Engineer: Which surface does this antibody Fv cover on its target, a type II toxin-antitoxin system HicA family toxin from the DPANN group?

Target: MGEKLPVLSGREVISILVHAGFQVKRQTGSHVHLIGINKQTQQRTLVTVPVHGSKEVLPKTLLSILRQAGIARDDFQRLVDN

Starting design: VH: EVQLVESGGGLIQPGGSLRLSCVVSGFTSVAAVYSWIRQAPGKGLEWVSVIQSTTYPVYADSVKGRFTISRDSSQNTLYLQMNSLRAEDTAVYYCARSGARYFAWGQGTLVTVSS VL: DIQMTQSPSPLSASVGDRVTITCQASQDIGEALNWYQQKPGKAPKLLIHDADTLQAGVPSRFSGSGSGTDFTFTISSLQPEDIATYYCQQSESYPETFGGGTKVEIK

In silico complex, binder last:
């Protein structure tokens, strides 16, 4: 199974987060802010995704986004594969 | 290879409605971003709308309140519901797959709004 | 909304000429700028993305440069098959606006 993080643009990451139930609130500069429920803690959370044209989100940044959203890597990979 | 095929264009009177369809084949995923872009005869390209997932649409000001973009992920089909059509909506409508660049485009479908 | 101003329009040149098209954004868009080629009766084709990255399968005579607000698209040696209209498009924010286009013609 894909143990390596998927390579995605910021807009693609946003699409997956929206599919998972997050809602886009606003864009500030190159950063898009989403709100939703952290899947692990069940508390309201803010998730911020950088958008730089079609450039890929760096692996460290993607891991930070997943932590903010409370989405496990395996769950995220299933969303990408779906 | 991603392929997109638009349909549903035609001649309509001002104030009328049309629904455009875009059937997407090839690789697709929930990460995919789809847009409608239009081109009036002899004019440039105009961004119309985007949808991310099934729940996050964004519209150009010129079409807000009149057009609705939607996506049926089970059928790999993108829609554009166009209501209260005006003469200035006359254009070839393209659907396109993007991720911040439009690397795959359909052939376009012509919408003519005329009395 | 971010306005994209493209020049010149139109442009006439001879086969073999270096052709330069510019695009100016009304605000800083970093490198989030794409270039498309459109031939009559056809859908646009992506040539360059993120200001300077050549799309696969696109001839090396096409290039792009710039960042911030000022961008340049270059055809190093114009070929007859390059007769088309060229568009820039910003991808920084929605709406992802296009420039007005530059129709390139052979003298």
């Amino acid at each position: 199974m894909g143990e390596k993080l998927p390579v995605l643009s910021g807009r693609e990451v946003i699409s997956i987060l929206v599919h998972a139930g997050f809602q886009v609130k606003r864009q500030t500069g190159s950063h898009v802010h989403l709100i939703g429920i952290n899947k692990q803690t069940q508390q309201r959370t803010l998730v911020t995704v950088p958008v730089h044209g079609s450039k890929e989100v760096l692996p460290k940044t993607l891991l930070s986004i997943l932590r903010q959203a409370g989405i496990a890597r395996d769950d995220f990979q299933r969303l990408v594969d779906n | 290879e991603v392929q997109l095929v638009e349909s549903g264009g035609g001649l309509i009177q001002p104030g009328g409605s049309l629904r455009l369809s875009c059937v997407v084949s090839g690789f697709t995923s929930v990460a995919a971003v789809y847009s409608w872009i239009r081109q009036a005869p002899g004019k440039g390209l105009e961004w119309v709308s985007v949808i991310q997932s099934t729940t996050y649409p964004v519209y150009a000001d010129s079409v807000k309140g009149r057009f609705t973009i939607s996506r049926d992920s089970s059928q790999n089909t993108l829609y554009l519901q166009m209501n209260s059509l005006r003469a200035e909506d006359t254009a070839v409508y393209y659907c396109a797959r993007s991720g911040a660049r439009y690397f795959a485009w359909g052939q376009g479908t012509l919408v003519t709004v005329s009395s | 909304d971010i306005q994209m101003t493209q020049s010149p329009s139109p442009l006439s040149a001879s086969v073999g000429d270096r052709v330069t098209i510019t695009c100016q954004a009304s605000q800083d868009i970093g490198e989030a700028l794409n270039w498309y080629q459109q031939k009559p009766g056809k859908a646009p084709k992506l040539l360059i993305h993120d200001a300077d990255t050549l799309q696969a399968g696109v001839p090396s005579r096409f290039s792009g440069s710039g960042s911030g607000t000022d961008f340049t698209f270059t055809i190093s040696s114009l070929q007859p098959e390059d007769i088309a209209t060229y568009y820039c498009q910003q991808s920084e924010s929605y709406p992802e606006t296009f420039g007005g286009g530059t129709k390139v013609e052979i003298k």

Analyst: It covers a helix running from Arg11 to His19, a neighbouring strand, and the loop around Ser54 and Lys55. All structures and outcomes here are computed, not measured. Numbering is sequential along each chain, and antibody residues are marked heavy or light. Each design is compared with the reference, the best so far.

Engineer: What is the predicted impact of heavy Gly99Gln on binding strength?

Analyst: It drops sharply. This CDR-H3 glycine only brushes target Ser9, Gly53 and Ser54, yet glutamine leaves no reliable pose. There may be no room for a side chain.

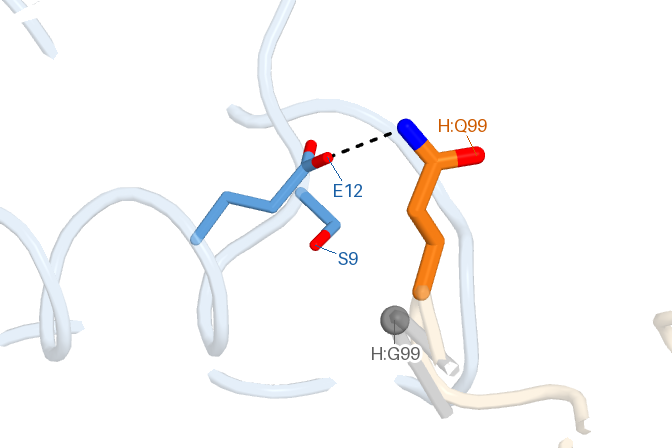
Heavy Gly99Gln near Ser9 and Glu12, with the old side chain gray, the new one orange and target residues blue. These views use one predicted model apiece and draw its polar contacts as dashes; the text goes by what most predictions agree on, which may be fewer bonds.

Engineer: Does heavy Tyr56Thr improve predicted binding?

Analyst: No, it makes it far worse. The CDR-H2 tyrosine rests on target Val18 and Val24, and with threonine the complex is uncertain. A short side chain probably cannot cover that hydrophobic patch.

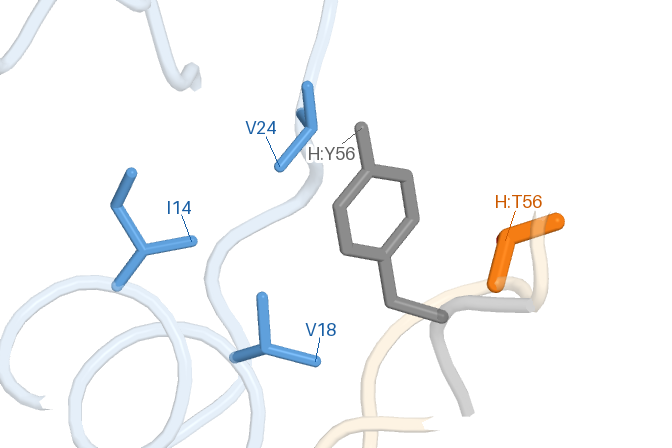
Heavy Tyr56Thr overlaid on the reference pose, near target Ile14, Val18 and Val24.

Engineer: Does light Glu96Pro improve complementarity?

Analyst: No, predicted binding worsens greatly. The CDR-L3 glutamate forms a salt bridge with target Arg11, while proline gives no dependable pose. Proline removes the charge but also constrains the backbone, so the cause is ambiguous.

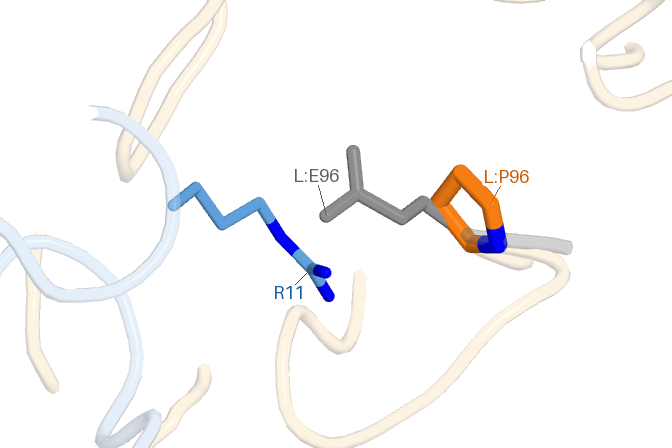
Light Glu96Pro overlaid on the reference pose, near target Arg11.

Engineer: How does heavy Val30Ile affect binding strength?

Analyst: Predicted strength increases, and this becomes the reference. In CDR-H1, valine touches target His19, whereas isoleucine also reaches Ile16 and Leu79. The extra carbon seems to fill a hydrophobic gap.

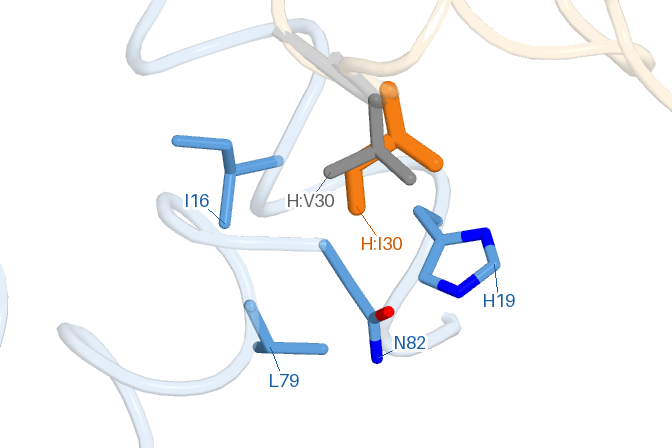
Heavy Val30Ile near target Ile16, His19, Leu79 and Asn82.

Engineer: Does heavy Ser53Gln help binding?

Analyst: No, the prediction is much worse. This CDR-H2 serine sits against target Val18 and His19, and glutamine yields no settled complex. It is plausibly too long to fit against the helix.

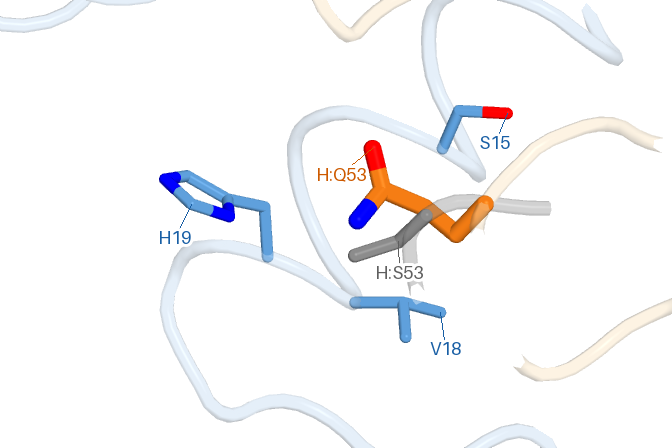
Heavy Ser53Gln near target Ser15, Val18 and His19.

Engineer: Does light Asn34Gln make a better fit?

Analyst: No, modelled binding worsens. Neither residue keeps a target contact from this CDR-L1 position, so the effect looks indirect. Heavy Ser29 gains a hydrogen bond to the target Val80 backbone, but packing is lost between heavy Ile30 and target Ile16, and between light Glu31 and target Lys55.

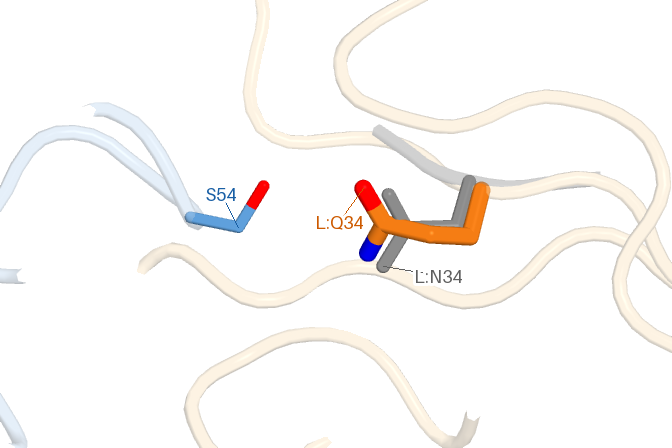
Light Asn34Gln near target Ser54.

Engineer: What does heavy Gln52Phe do to binding strength?

Analyst: It is predicted to decrease. The CDR-H2 glutamine hydrogen-bonds to target Ser15 and the Arg11 backbone. Phenylalanine lies against Arg11, Ile14 and Ser15 but cannot make those bonds. Nearby backbone groups pick up bonds to Ser15, while light Glu92 loses its bonds to target Gln27 and Ser30. The added packing apparently fails to compensate.

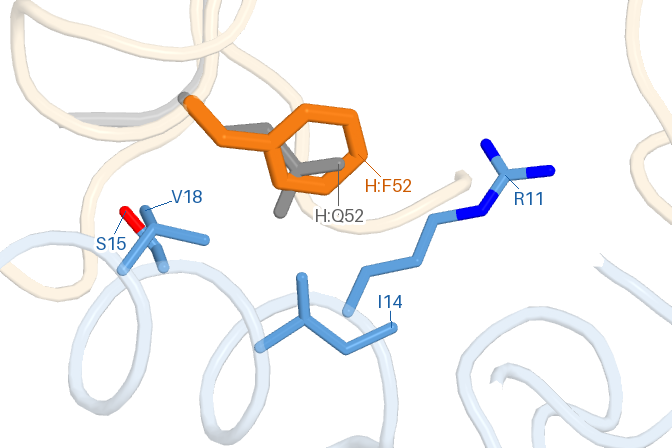
Heavy Gln52Phe near target Arg11, Ile14, Ser15 and Val18.

Engineer: Does light Glu96Trp improve binding?

Analyst: Yes, predicted binding improves, and this is the new reference. The salt bridge to target Arg11 goes, and tryptophan makes no lasting target contact. Elsewhere, heavy Val33 meets target Glu12, heavy Gln52 packs against Arg11, and heavy Ser29 bonds to the Val80 backbone, although heavy Ile30 leaves Ile16. The ring may help by reseating nearby loops. Charge loss alone therefore seems unlikely to explain the proline result.

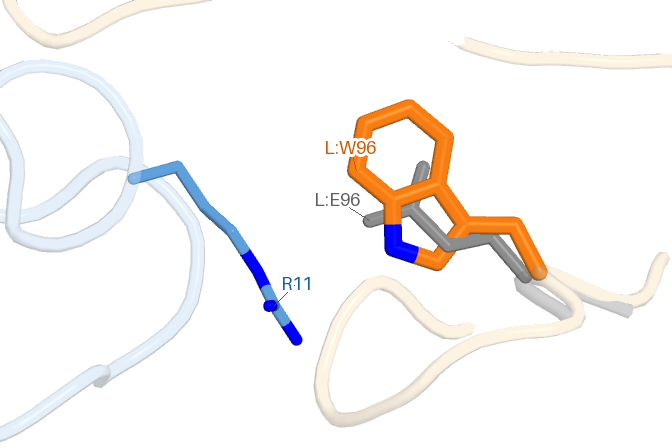
Light Glu96Trp near target Arg11.

Engineer: Does light Ser93Pro improve complementarity?

Analyst: No, computed binding is about unchanged, so the reference stays. Both residues merely graze target Arg11 and Gln27 from CDR-L3. Light Glu92 trades its hydrogen bonds to target Gln27 and Ser30 for one to the Gly53 backbone, perhaps an even exchange.

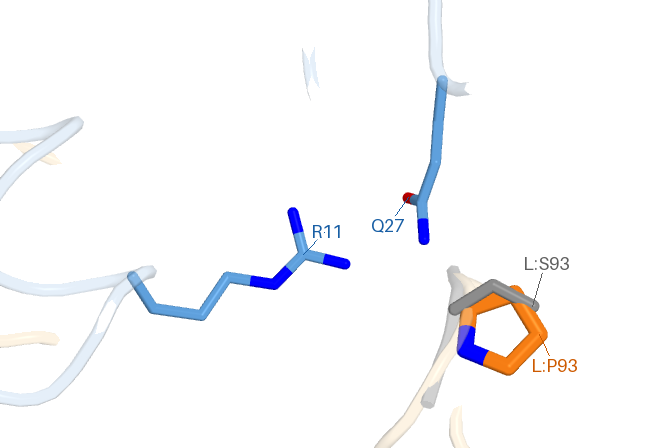
Light Ser93Pro near target Arg11 and Gln27.

Engineer: What is the impact of light Ser91Thr?

Analyst: Predicted strength is essentially unaffected, and the mutation is not kept. Serine skims target Gly53, and threonine skims Arg11 too. Light Trp96 replaces heavy Gln52 in packing against Arg11, apparently with little net effect.

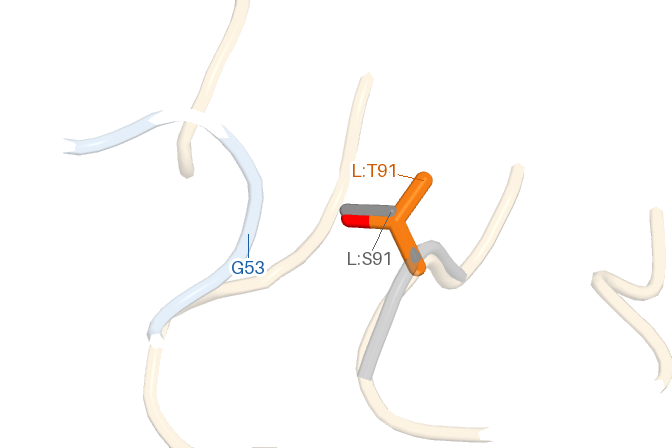
Light Ser91Thr near target Gly53.

Engineer: Does heavy Val58Glu improve binding?

Analyst: No, it is roughly neutral in the prediction, and valine stays. Neither side chain engages the target from this CDR-H2 position. Heavy Ile30 gains a backbone bond to target Asn82, while light His49 and Asp50 lose bonds to the target Ser54 side chain.

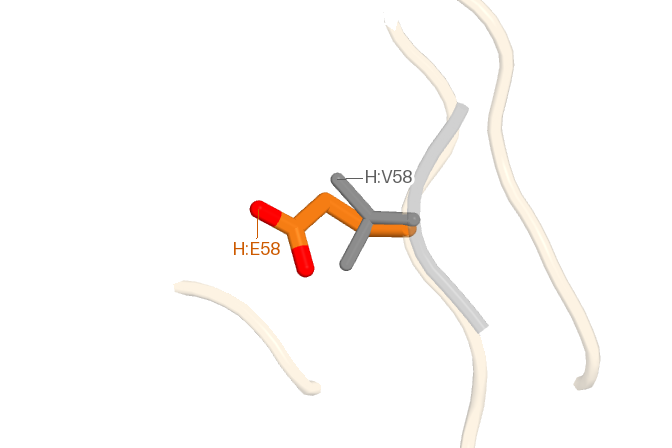
Heavy Val58Glu, with no target residue close enough to draw.

Engineer: Does light Glu92Lys suit the interface better?

Analyst: No, expected binding is far worse. This CDR-L3 glutamate hydrogen-bonds to target Ser30 and, through its backbone, to Arg11 and Gln27. Lysine leaves the pose unresolved, possibly because a positive charge is unwelcome near Arg11.

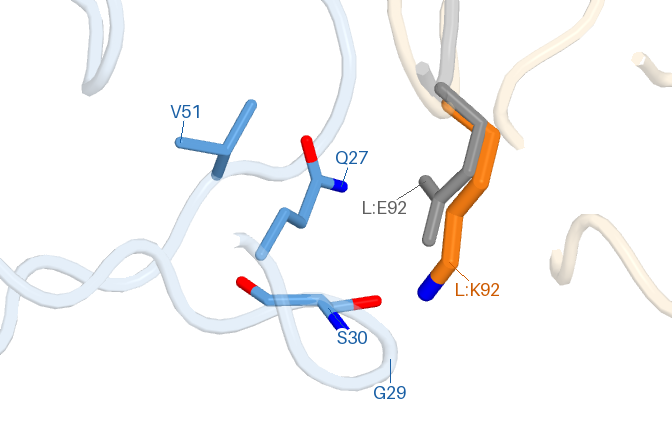
Light Glu92Lys overlaid on the reference pose, near target Gln27, Gly29, Ser30 and Val51.

Engineer: How does binding strength respond to light Tyr94Ala?

Analyst: The model shows a steep fall. The CDR-L3 tyrosine lies against target Arg11, and alanine loses that contact. Light Ser91 and Trp96 pick up Arg11 contacts, but heavy Gln52 loses its hydrogen bonds to Arg11 and Ser15, and heavy Ala31 its bond to Ser15. The ring may hold the arginine in place and steady that network.

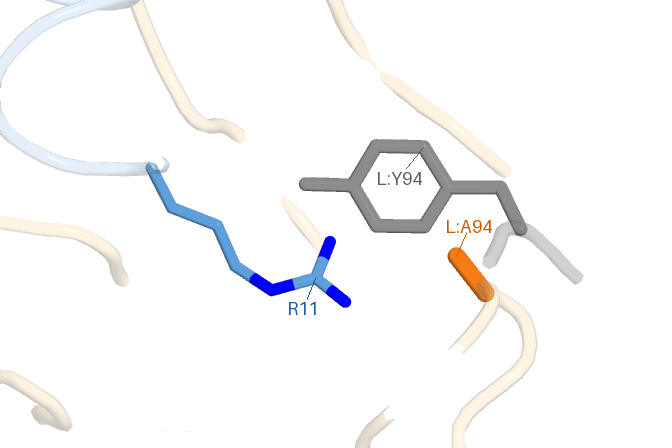
Light Tyr94Ala near target Arg11.

Engineer: Does light Glu31Asp improve binding?

Analyst: No, it is predicted to be far worse. The CDR-L1 glutamate packs against target Lys55 and forms a salt bridge with it. Aspartate keeps the charge but gives no trustworthy pose, suggesting that reach matters too.

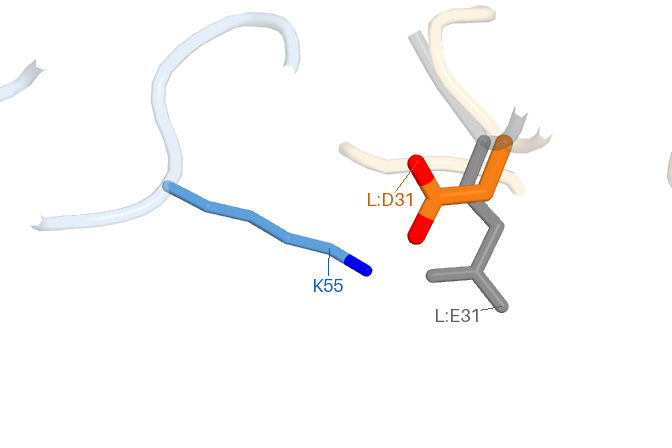
Light Glu31Asp overlaid on the reference pose, near target Lys55.

Engineer: Does heavy Gly99Asn improve the fit?

Analyst: No, modelled binding worsens greatly. Glycine now lightly touches target Ser9, Glu12 and Ser54. Asparagine presses on Glu12, while heavy Ser29, Val33 and Gln52 lose the contacts gained with light Trp96. As with glutamine, crowding or lost backbone freedom could be responsible.

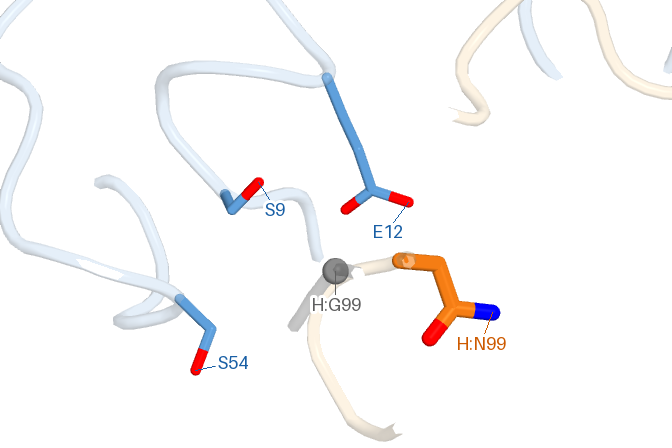
Heavy Gly99Asn near target Ser9, Glu12 and Ser54.

Engineer: What effect does heavy Ser29Ile have on binding strength?

Analyst: A large predicted decrease. This CDR-H1 serine hydrogen-bonds to the target Val80 backbone, and isoleucine gives no convincing pose. It lacks the hydroxyl, and its bulk may also interfere.

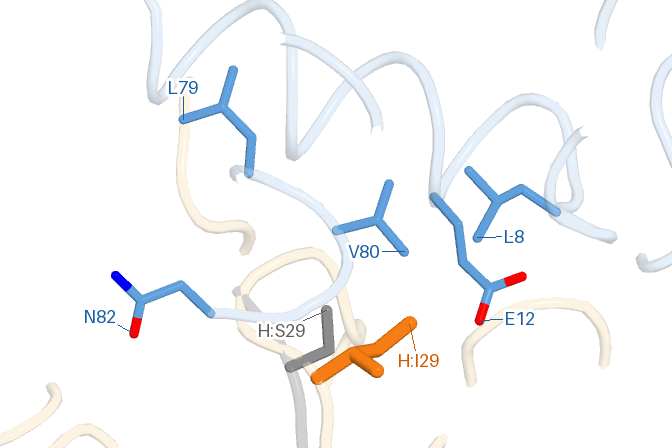
Heavy Ser29Ile overlaid on the reference pose, near target Leu8, Glu12, Leu79, Val80 and Asn82.

Engineer: Does heavy Phe103Tyr improve binding?

Analyst: No, the prediction is about level, so phenylalanine stays. It touches target Ser54 from CDR-H3, whereas tyrosine holds no consistent contact. That packing seems to contribute little.

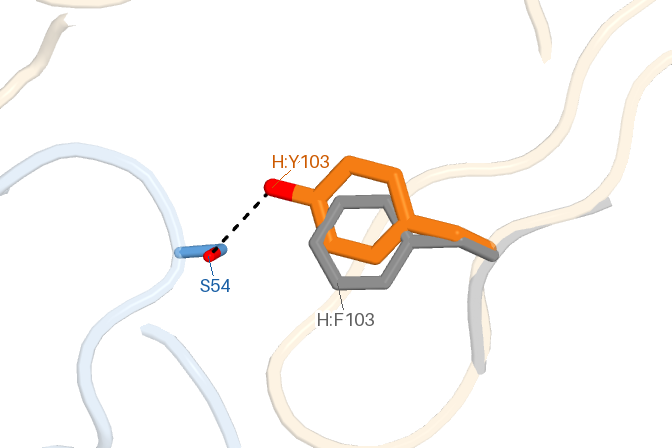
Heavy Phe103Tyr near target Ser54.

Engineer: Does heavy Tyr56Leu improve complementarity?

Analyst: No, predicted binding is much worse. Tyrosine covers target Val18 and Val24, and leucine, like threonine, leaves no reliable pose. Hydrophobicity alone seems insufficient, so the ring's breadth and reach may matter.

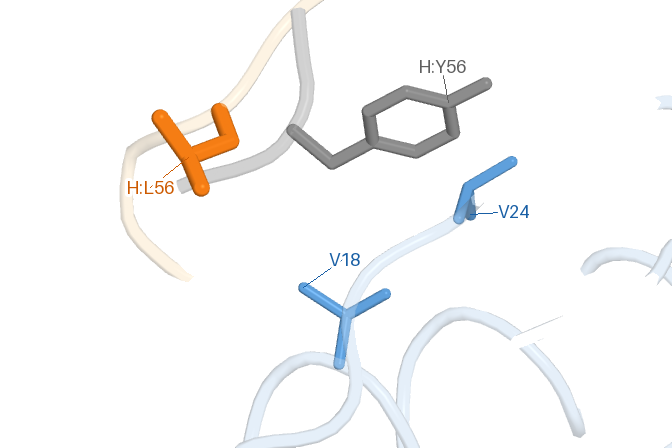
Heavy Tyr56Leu overlaid on the reference pose, near target Val18 and Val24.

Engineer: Which design is best overall?

Analyst: The one with heavy Val30Ile and light Glu96Trp. It is predicted to bind far better than the start, with a confidently modelled interface.

Final design: VH: EVQLVESGGGLIQPGGSLRLSCVVSGFTSIAAVYSWIRQAPGKGLEWVSVIQSTTYPVYADSVKGRFTISRDSSQNTLYLQMNSLRAEDTAVYYCARSGARYFAWGQGTLVTVSS VL: DIQMTQSPSPLSASVGDRVTITCQASQDIGEALNWYQQKPGKAPKLLIHDADTLQAGVPSRFSGSGSGTDFTFTISSLQPEDIATYYCQQSESYPWTFGGGTKVEIK

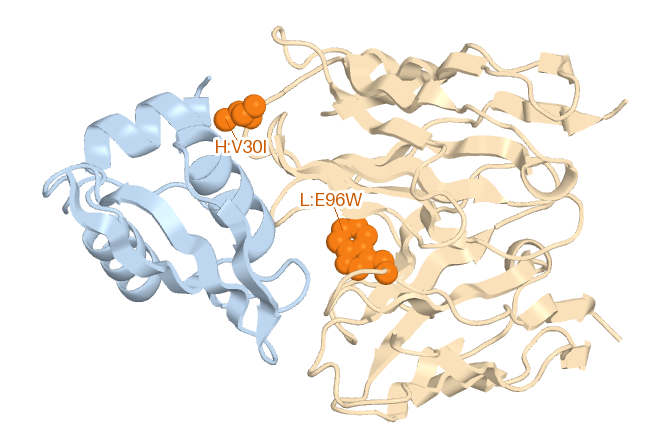
The final complex, with the target pale blue, the binder pale orange and the mutated side chains as orange spheres.

Engineer: What does this target want from a binder?

Analyst: Along the target helix, the predictions favor isoleucine at heavy 30 against His19, an aromatic ring at heavy 56 over Val18 and the strand's Val24, and hydrogen bonds from heavy Gln52 to Arg11 and Ser15. Around target Arg11, they favor light Tyr94 and Glu92, with tryptophan at light 96 preferred over a salt bridge. Target Lys55 is best met by the full length of light Glu31.

They also favor keeping heavy Ser29, Ser53 and Gly99 small and light Asn34 unchanged. The mutations tried at light 91 and 93 and heavy 58 and 103 make little predicted difference. What they disfavor is crowding the small positions, trimming the contacting tyrosines, shortening light Glu31, reversing the charge at light 92, or placing proline at light 96.